Refining a nanobody against peptide-N4-(N-acetyl-beta-glucosaminyl)asparagine amidase A

W45 is the most distinctive residue of this site: a broad tryptophan on a helix of the target, with L41 and L49 near it along the same stretch of chain. The target is peptide-N4-(N-acetyl-beta-glucosaminyl)asparagine amidase A from Botryosphaeriales, perhaps a single domain of it. The binder is a nanobody, a single antibody domain that reaches its target mainly through three loops, CDR1, CDR2 and CDR3. Both the structures and the rankings below were computed, not measured, so whether any design really binds is unknown. Residues are numbered sequentially along each chain, not by an antibody scheme.

Target sequence: MGNGEIVNGHGPLTLQKALDIARDNESGVDPSVYAFLQRELQSVWSKLLAQPDDYVFTRDEFGLFNYFRQQYDGNEVATKAVQRFWNHYRNADPASRG

Starting nanobody sequence: QVQLQESGGGLVQPGGSLRLSCAASGSTSSIFLTGWYRQDPGKGRELVALITSDGTTSYAGSVKGRFTISRDNAKNTVYLEMSSLKPEDTAVYYCNANTFGDEGDLKSFWGQGTQVTVSS

This is the structural model for those sequences.
Amino acid sequence: MGNGEIVNGHGPLTLQKALDIARDNESGVDPSVYAFLQRELQSVWSKLLAQPDDYVFTRDEFGLFNYFRQQYDGNEVATKAVQRFWNHYRNADPASRG
Amino acid sequence: QVQLQESGGGLVQPGGSLRLSCAASGSTSSIFLTGWYRQDPGKGRELVALITSDGTTSYAGSVKGRFTISRDNAKNTVYLEMSSLKPEDTAVYYCNANTFGDEGDLKSFWGQGTQVTVSS
């Protein structure tokens, strides 16, 4: 099996593909897409809380986490995690590294 | 929809202990993150502790070692065990739950709060 889970007519489902489907919202989203996103978000939160001061999201994890960021207003762990991702991304720019 | 009911607050002397409860009802199977926050009058809510649906926990630095968050899945209840209480722990404590909605959205639910007062 390749990456992603096959979900009701969507082919192999990646996190980015699932987010694109959810953002479109045109015709109602297949419940299995929501179930996939729920499992992934639960996993991201668990990873974050295991290392709340140090965990750096992957780009895909950040995409999912940030999609819902407004729901975490007042959550300092979430705010710091977002800032940590952006600091890491800036410092990891290949063009700026020797 | 989720409804949250806090209980267990009260007046306690410094060094004392309290156990707060946050009982959830309604569509509780979609809750993926529950937390305790606290608030002084005129200030924003401060995060105290978080627990995920798989049991991973995190704490604000000011309460580490003194507070413990836990979950009883059979009762749909999240607890905050508070020990070695200090006057600065005085606040209204709120339970918050984050759930998945049916339309690919997240929903956030809050209890009405329970007062904790630490005073000699």

In the starting model, the binder's F32 and L33 (CDR1) and T52 (CDR2) rested against the target's W45. L50, T56 and S58 (CDR2) covered L49, and D54 hydrogen-bonded to S46. In CDR3, F100 sat among L37, Q38 and L41, while L106 lay against L41, F68, Q71 and Y72. The backbones of E103 and G104 hydrogen-bonded to Y34, and that of L106 to Q71. Each design below changed the best sequence so far, called the parent sequence.

The first design carried S58I + G104K, one replacement in CDR2 and one in CDR3. It was expected to be a weaker binder than the parent sequence, which stayed unchanged. In the parent, S58 touched the target's L49 and the backbone of G104 hydrogen-bonded to Y34. Neither new side chain could be placed reliably, so the contacts do not explain the result. Swapping a small polar residue for a bulky greasy one, and glycine for a long charged lysine, may have disturbed a close fit, but the pair cannot be separated here.

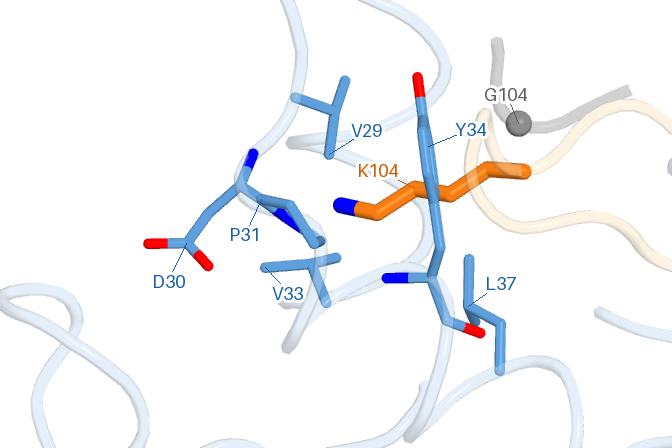
G104K beside the target's V29, D30, P31, V33, Y34 and L37, with the old side chain in gray, the new one in orange and target residues in blue. Each close-up shows one of several predicted models, with close polar atoms joined by dashes; the text counts only contacts that most of the models share.

The next design carried D102L + D105G, both in CDR3. It was predicted to be a stronger binder, and both replacements were carried into the parent sequence. D102 had only grazed the target's Y34, whereas L102 settled firmly against it. Residue 105 stayed at the margin of F68 before and after. Elsewhere, the backbone hydrogen bond from E103 to Y34 and the contact of L106 with L41 were lost. A greasy leucine probably suits the tyrosine ring better than a charged aspartate, though the two replacements were tested together.

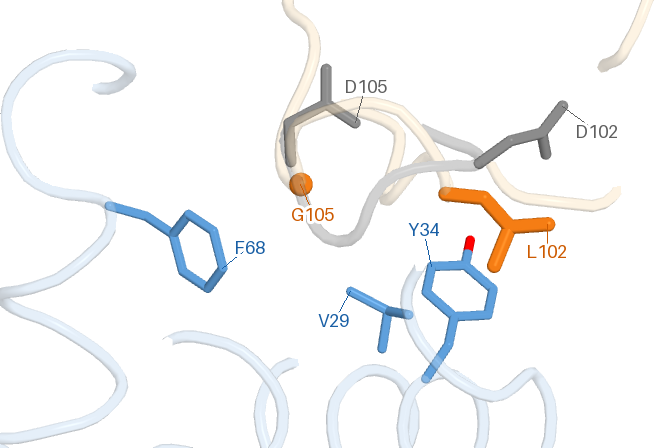
D102L + D105G beside the target's V29, Y34 and F68.

E103R reversed the charge of a CDR3 residue next to the new leucine. This design was expected to bind less well than the parent sequence, which was kept. E103 had no lasting contact with the target in the parent, and R103 came only marginally close to S27. The backbone of S30 in CDR1 gained a hydrogen bond to Q38, but L102 lost its hold on Y34. That loss may account for the lower ranking, since the arginine found little in exchange.

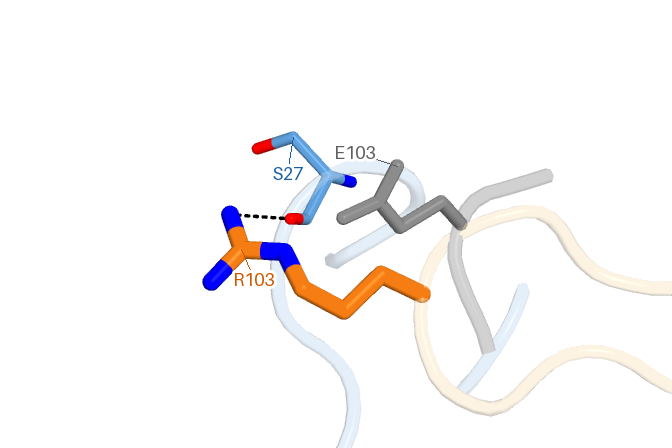
E103R beside the target's S27.

L106S put a small polar side chain in place of a large greasy one in CDR3. The prediction was a much stronger binder, and L106S joined D102L and D105G in the parent sequence. L106 had pressed against the target's F68, Q71 and Y72; S106 kept F68 and formed a hydrogen bond to Q71. Around it, the side chain of N98 gained a hydrogen bond to the backbone of Q71, the backbone of S29 gained one to Q38, and F32 exchanged Q42 for Y72. The likely reason is polarity: serine can hydrogen-bond to a glutamine, and leucine's side chain cannot.

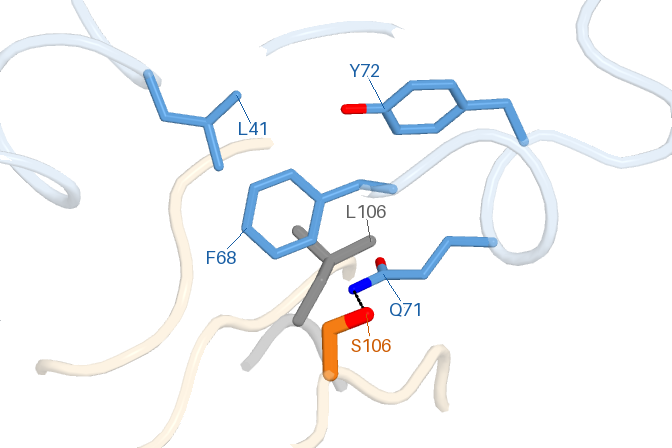
L106S beside the target's L41, F68, Q71 and Y72.

S58I returned to the outer part of CDR2, this time alone. The design was expected to be a far weaker binder, so serine stayed in the parent sequence. S58 lay against the target's L49, and the model gave no trustworthy position for I58. Isoleucine might seem a good match for a leucine, but its extra bulk may not fit where serine did. The result shows that this replacement is enough to cause a predicted loss in this parent, and it makes S58I a plausible contributor to the first design's poorer ranking.

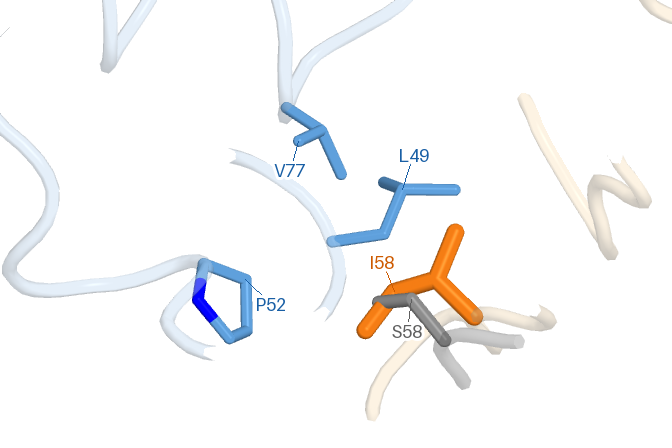
S58I beside the target's L49, P52 and V77.

F32W exchanged one aromatic residue of CDR1 for a larger one. Its predicted binding was much weaker, and the parent sequence kept phenylalanine. F32 touched the target's L41, W45 and Y72, a largely greasy and aromatic setting. W32 had no dependable placement, so its contacts cannot be compared. Tryptophan shares phenylalanine's aromatic character, which suggests that size, not chemistry, was the difficulty.

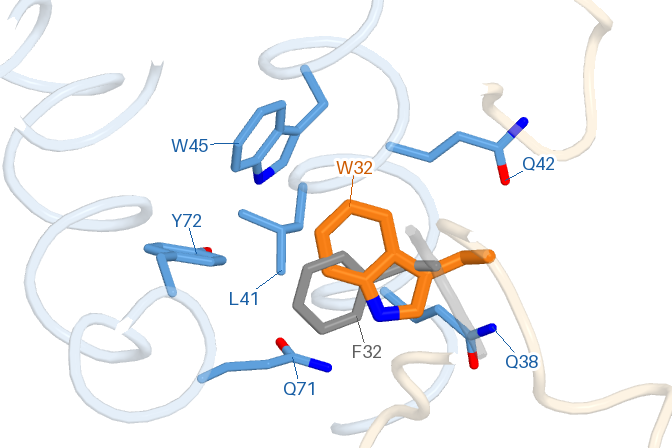
F32W beside the target's Q38, L41, Q42, W45, Q71 and Y72.

G105D put back the aspartate that the starting sequence had at this CDR3 position. The model favored it as a stronger binder, and the parent sequence now carried D102L and L106S, with D105 restored. Neither G105 nor D105 made a lasting contact with the target, so the contacts do not explain the gain. The result does suggest that D105G was not what helped when it arrived alongside D102L, although the parent had changed in the meantime.

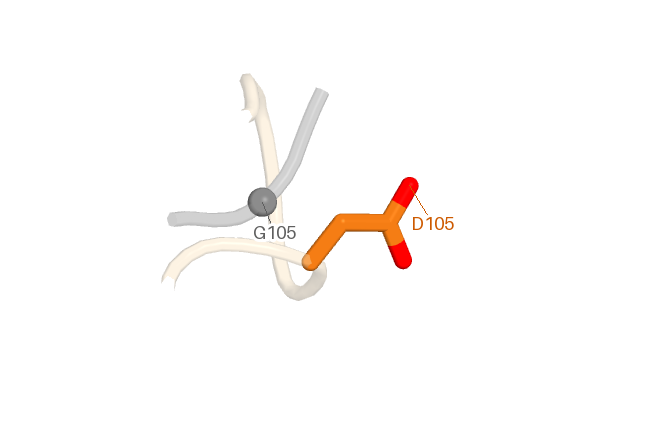
G105D, with no target residue close enough to be drawn.

L33I + F100S altered CDR1 and CDR3 at once. This design was expected to be a much weaker binder and was not carried forward. In the parent, L33 rested on the target's W45, and F100 was surrounded by Y34, L37, Q38, L41 and F68. Neither replacement could be positioned with any certainty. Serine lacks the aromatic ring that filled so greasy a setting, a plausible cause, but the change at L33 may have contributed too.

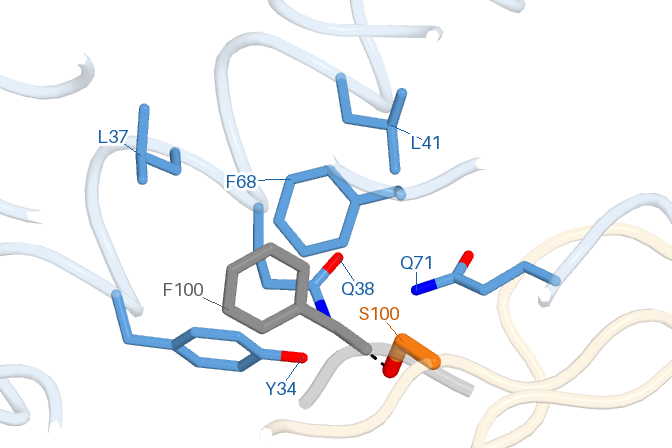
F100S beside the target's Y34, L37, Q38, L41, F68 and Q71.

S106G removed the side chain at the position where serine had replaced leucine. The predicted result was a far weaker binder, and S106 remained in the parent sequence. S106 had touched the target's F68 and hydrogen-bonded to Q71; G106 only skimmed Q71. N98 lost a hydrogen bond to Q71, the backbone of T99 lost another, and S108 lost its contact there. New contacts from L47 to E76 and N98 to Y72, and a backbone hydrogen bond from G101 to Q71, did not make up for this in the ranking. Glycine has no side chain with which to replace serine's hydrogen bond, which probably matters.

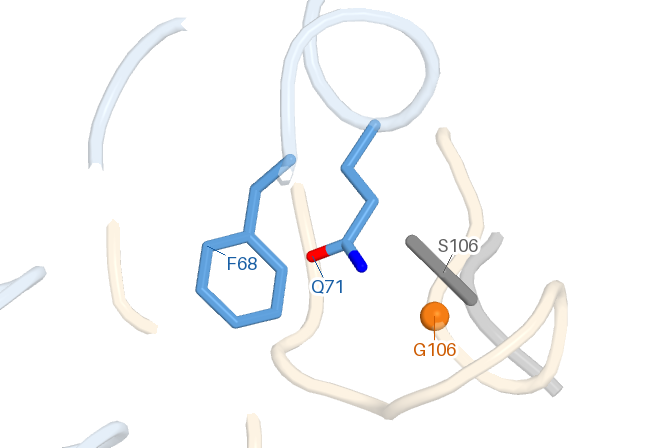
S106G beside the target's F68 and Q71.

L33M + N98E paired a CDR1 replacement with one at the start of CDR3. The design was expected to bind far less strongly, leaving the parent sequence as it was. L33 rested on the target's W45, while the side chain of N98 hydrogen-bonded to Q71, including its backbone. Neither M33 nor E98 had a reliable position. Glutamate is longer than asparagine and negatively charged, so it may not replace those hydrogen bonds, but the pair leaves the cause open.

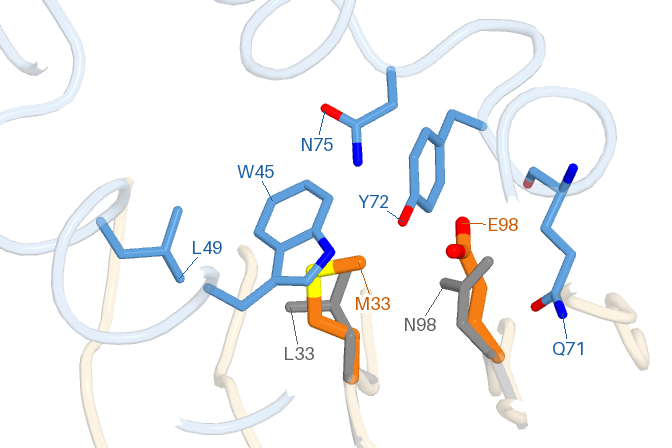
N98E + L33M beside the target's W45, L49, Q71, Y72 and N75.

G101T added a small branched side chain in the middle of CDR3. Its predicted binding was about the same as that of the parent sequence, which kept glycine. Residue 101 was only at the fringe of the target's Y34, Y67 and F68, both before and after. The backbone of neighboring F100 gained a hydrogen bond to Y34, with no visible benefit in the ranking. A side chain so lightly involved probably has little to offer either way.

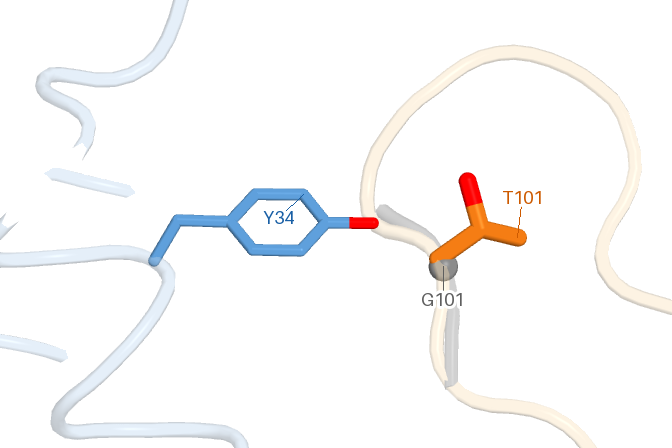
G101T beside the target's Y34.

L102N replaced the CDR3 leucine with a polar residue. The design was predicted to be a much weaker binder, so L102 stayed. Leucine had lain against both V29 and Y34 of the target; asparagine kept Y34 but lost V29. A polar amide is a poor partner for valine's greasy side chain, which may explain part of the drop.

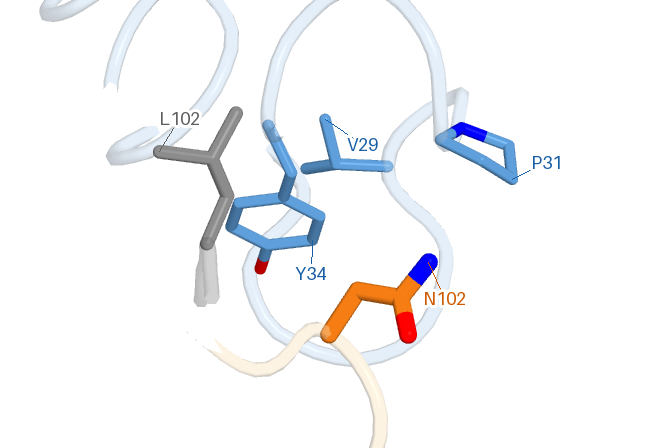
L102N beside the target's V29, P31 and Y34.

T56L + F100H changed CDR2 and CDR3 together. Much weaker binding was expected, and neither replacement entered the parent sequence. T56 touched the target's S46 and L49, and F100 kept its place among Y34, L37, Q38, L41 and F68. The model placed neither L56 nor H100 with confidence. Histidine is aromatic but more polar than phenylalanine, perhaps a drawback among leucines, yet T56L could equally be responsible.

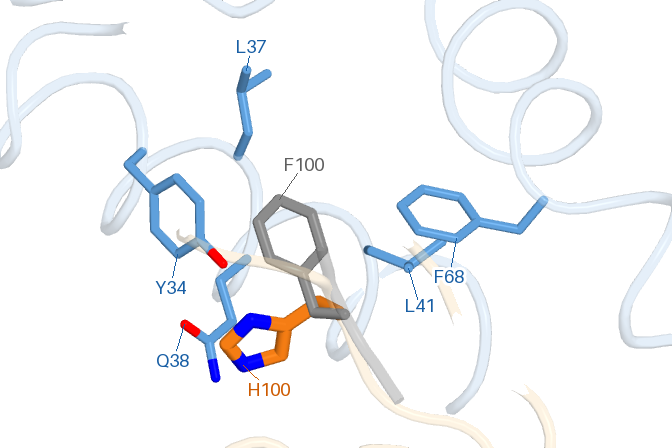
F100H beside the target's Y34, L37, Q38, L41 and F68.

F100A + L102F shrank one CDR3 side chain and enlarged another. Here too the design was expected to be a far weaker binder, and the parent sequence was retained. A100 still touched the target's Q38 and F68 and gained a backbone hydrogen bond to Y34, but its side chain no longer reached L37 or L41. F102 held both V29 and Y34, as leucine had. N98 lost a hydrogen bond to Q71, and S108 lost its contact there. Alanine is probably too small to fill phenylalanine's place, though the paired change prevents a firm assignment.

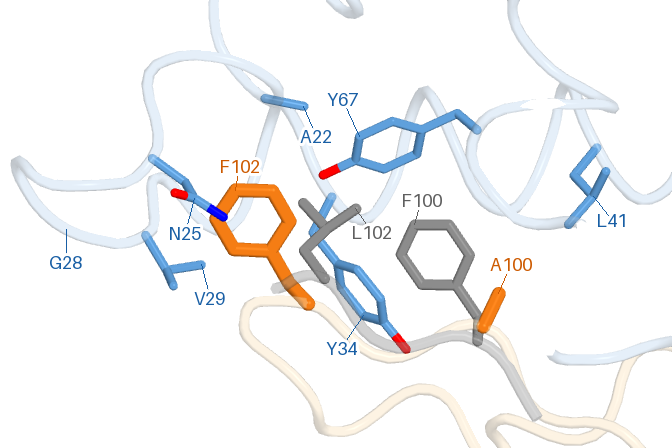
F100A + L102F beside the target's A22, N25, G28, V29, Y34, L41 and Y67.

L50T traded a greasy CDR2 side chain for a smaller, more polar one. It was predicted to be a much weaker binder, and leucine was kept. L50 rested against the target's L49 and V77, both greasy themselves. T50 could not be placed dependably. Threonine offers less greasy surface to such neighbors, which is a reasonable explanation but not one the model shows directly.

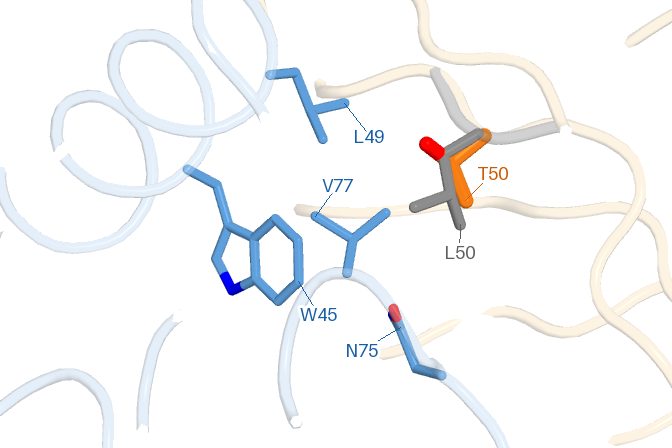
L50T beside the target's W45, L49, N75 and V77.

L102V kept a greasy side chain in CDR3 but shortened it. The model expected a far weaker binder than the parent sequence, which again kept leucine. V102 lost V29 and only brushed Y34. F32 gained a contact with Q71, while the backbone hydrogen bond from S29 to Q38 and the contact of S108 with Q71 disappeared. Valine's shorter side chain may simply not reach far enough.

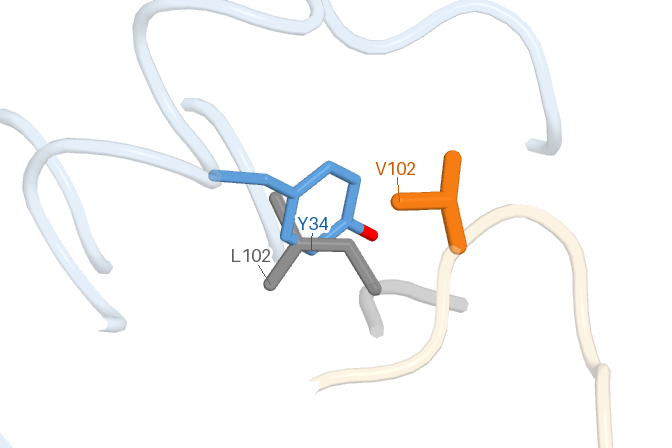
L102V beside the target's Y34.

The best design overall was therefore the parent sequence carrying D102L and L106S, its only differences from the starting nanobody. It was expected to be a far stronger binder than the start, and its interface was modelled with confidence.

Final nanobody sequence: QVQLQESGGGLVQPGGSLRLSCAASGSTSSIFLTGWYRQDPGKGRELVALITSDGTTSYAGSVKGRFTISRDNAKNTVYLEMSSLKPEDTAVYYCNANTFGLEGDSKSFWGQGTQVTVSS

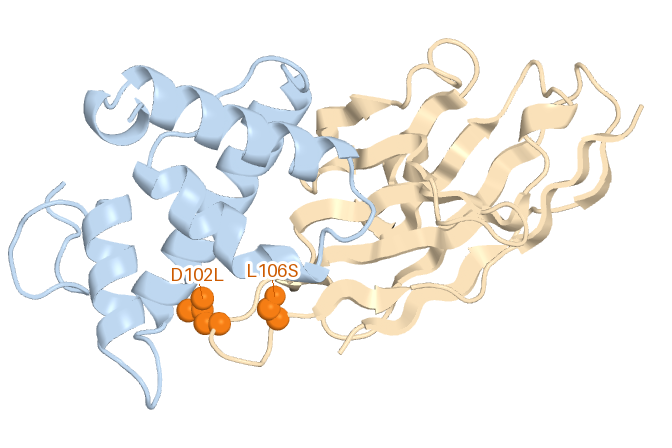
The whole final complex, with the target in pale blue, the binder in pale orange, and the side chains of L102 and S106 as orange spheres.

Taken together, the predictions favor a binder that matches greasy side chains to the target's helices and small polar ones to Q71. At position 102, leucine did best: asparagine and valine each lost V29 and ranked far lower, while phenylalanine kept the contacts but was tested only alongside F100A. At 106, serine was preferred to both leucine, which cannot make its side-chain hydrogen bond, and glycine, which has no side chain to offer.

Position 32 favors phenylalanine over the larger tryptophan against L41, W45 and Y72. Position 50 favors leucine over threonine against L49 and V77, and position 58 favors a small serine over isoleucine beside L49. A large aromatic residue at 100 also seems valuable among Y34, L37, Q38, L41 and F68, since serine, histidine and alanine all came with large predicted losses, but each was paired with another replacement. For the same reason, the cases for keeping L33 against W45, N98 at Q71 and T56 near S46 and L49 remain tentative.

Beyond the main contacts, position 101 tolerated threonine without benefit, and D105 was preferred to glycine for reasons the contacts do not reveal. Arginine at 103 is best avoided, as it came with the loss of L102's contact with Y34. The broader lesson is that more bulk or more grease is not automatically better: the predictions favor leucine where it meets V29 and Y34, and serine where Q71 offers a hydrogen bond.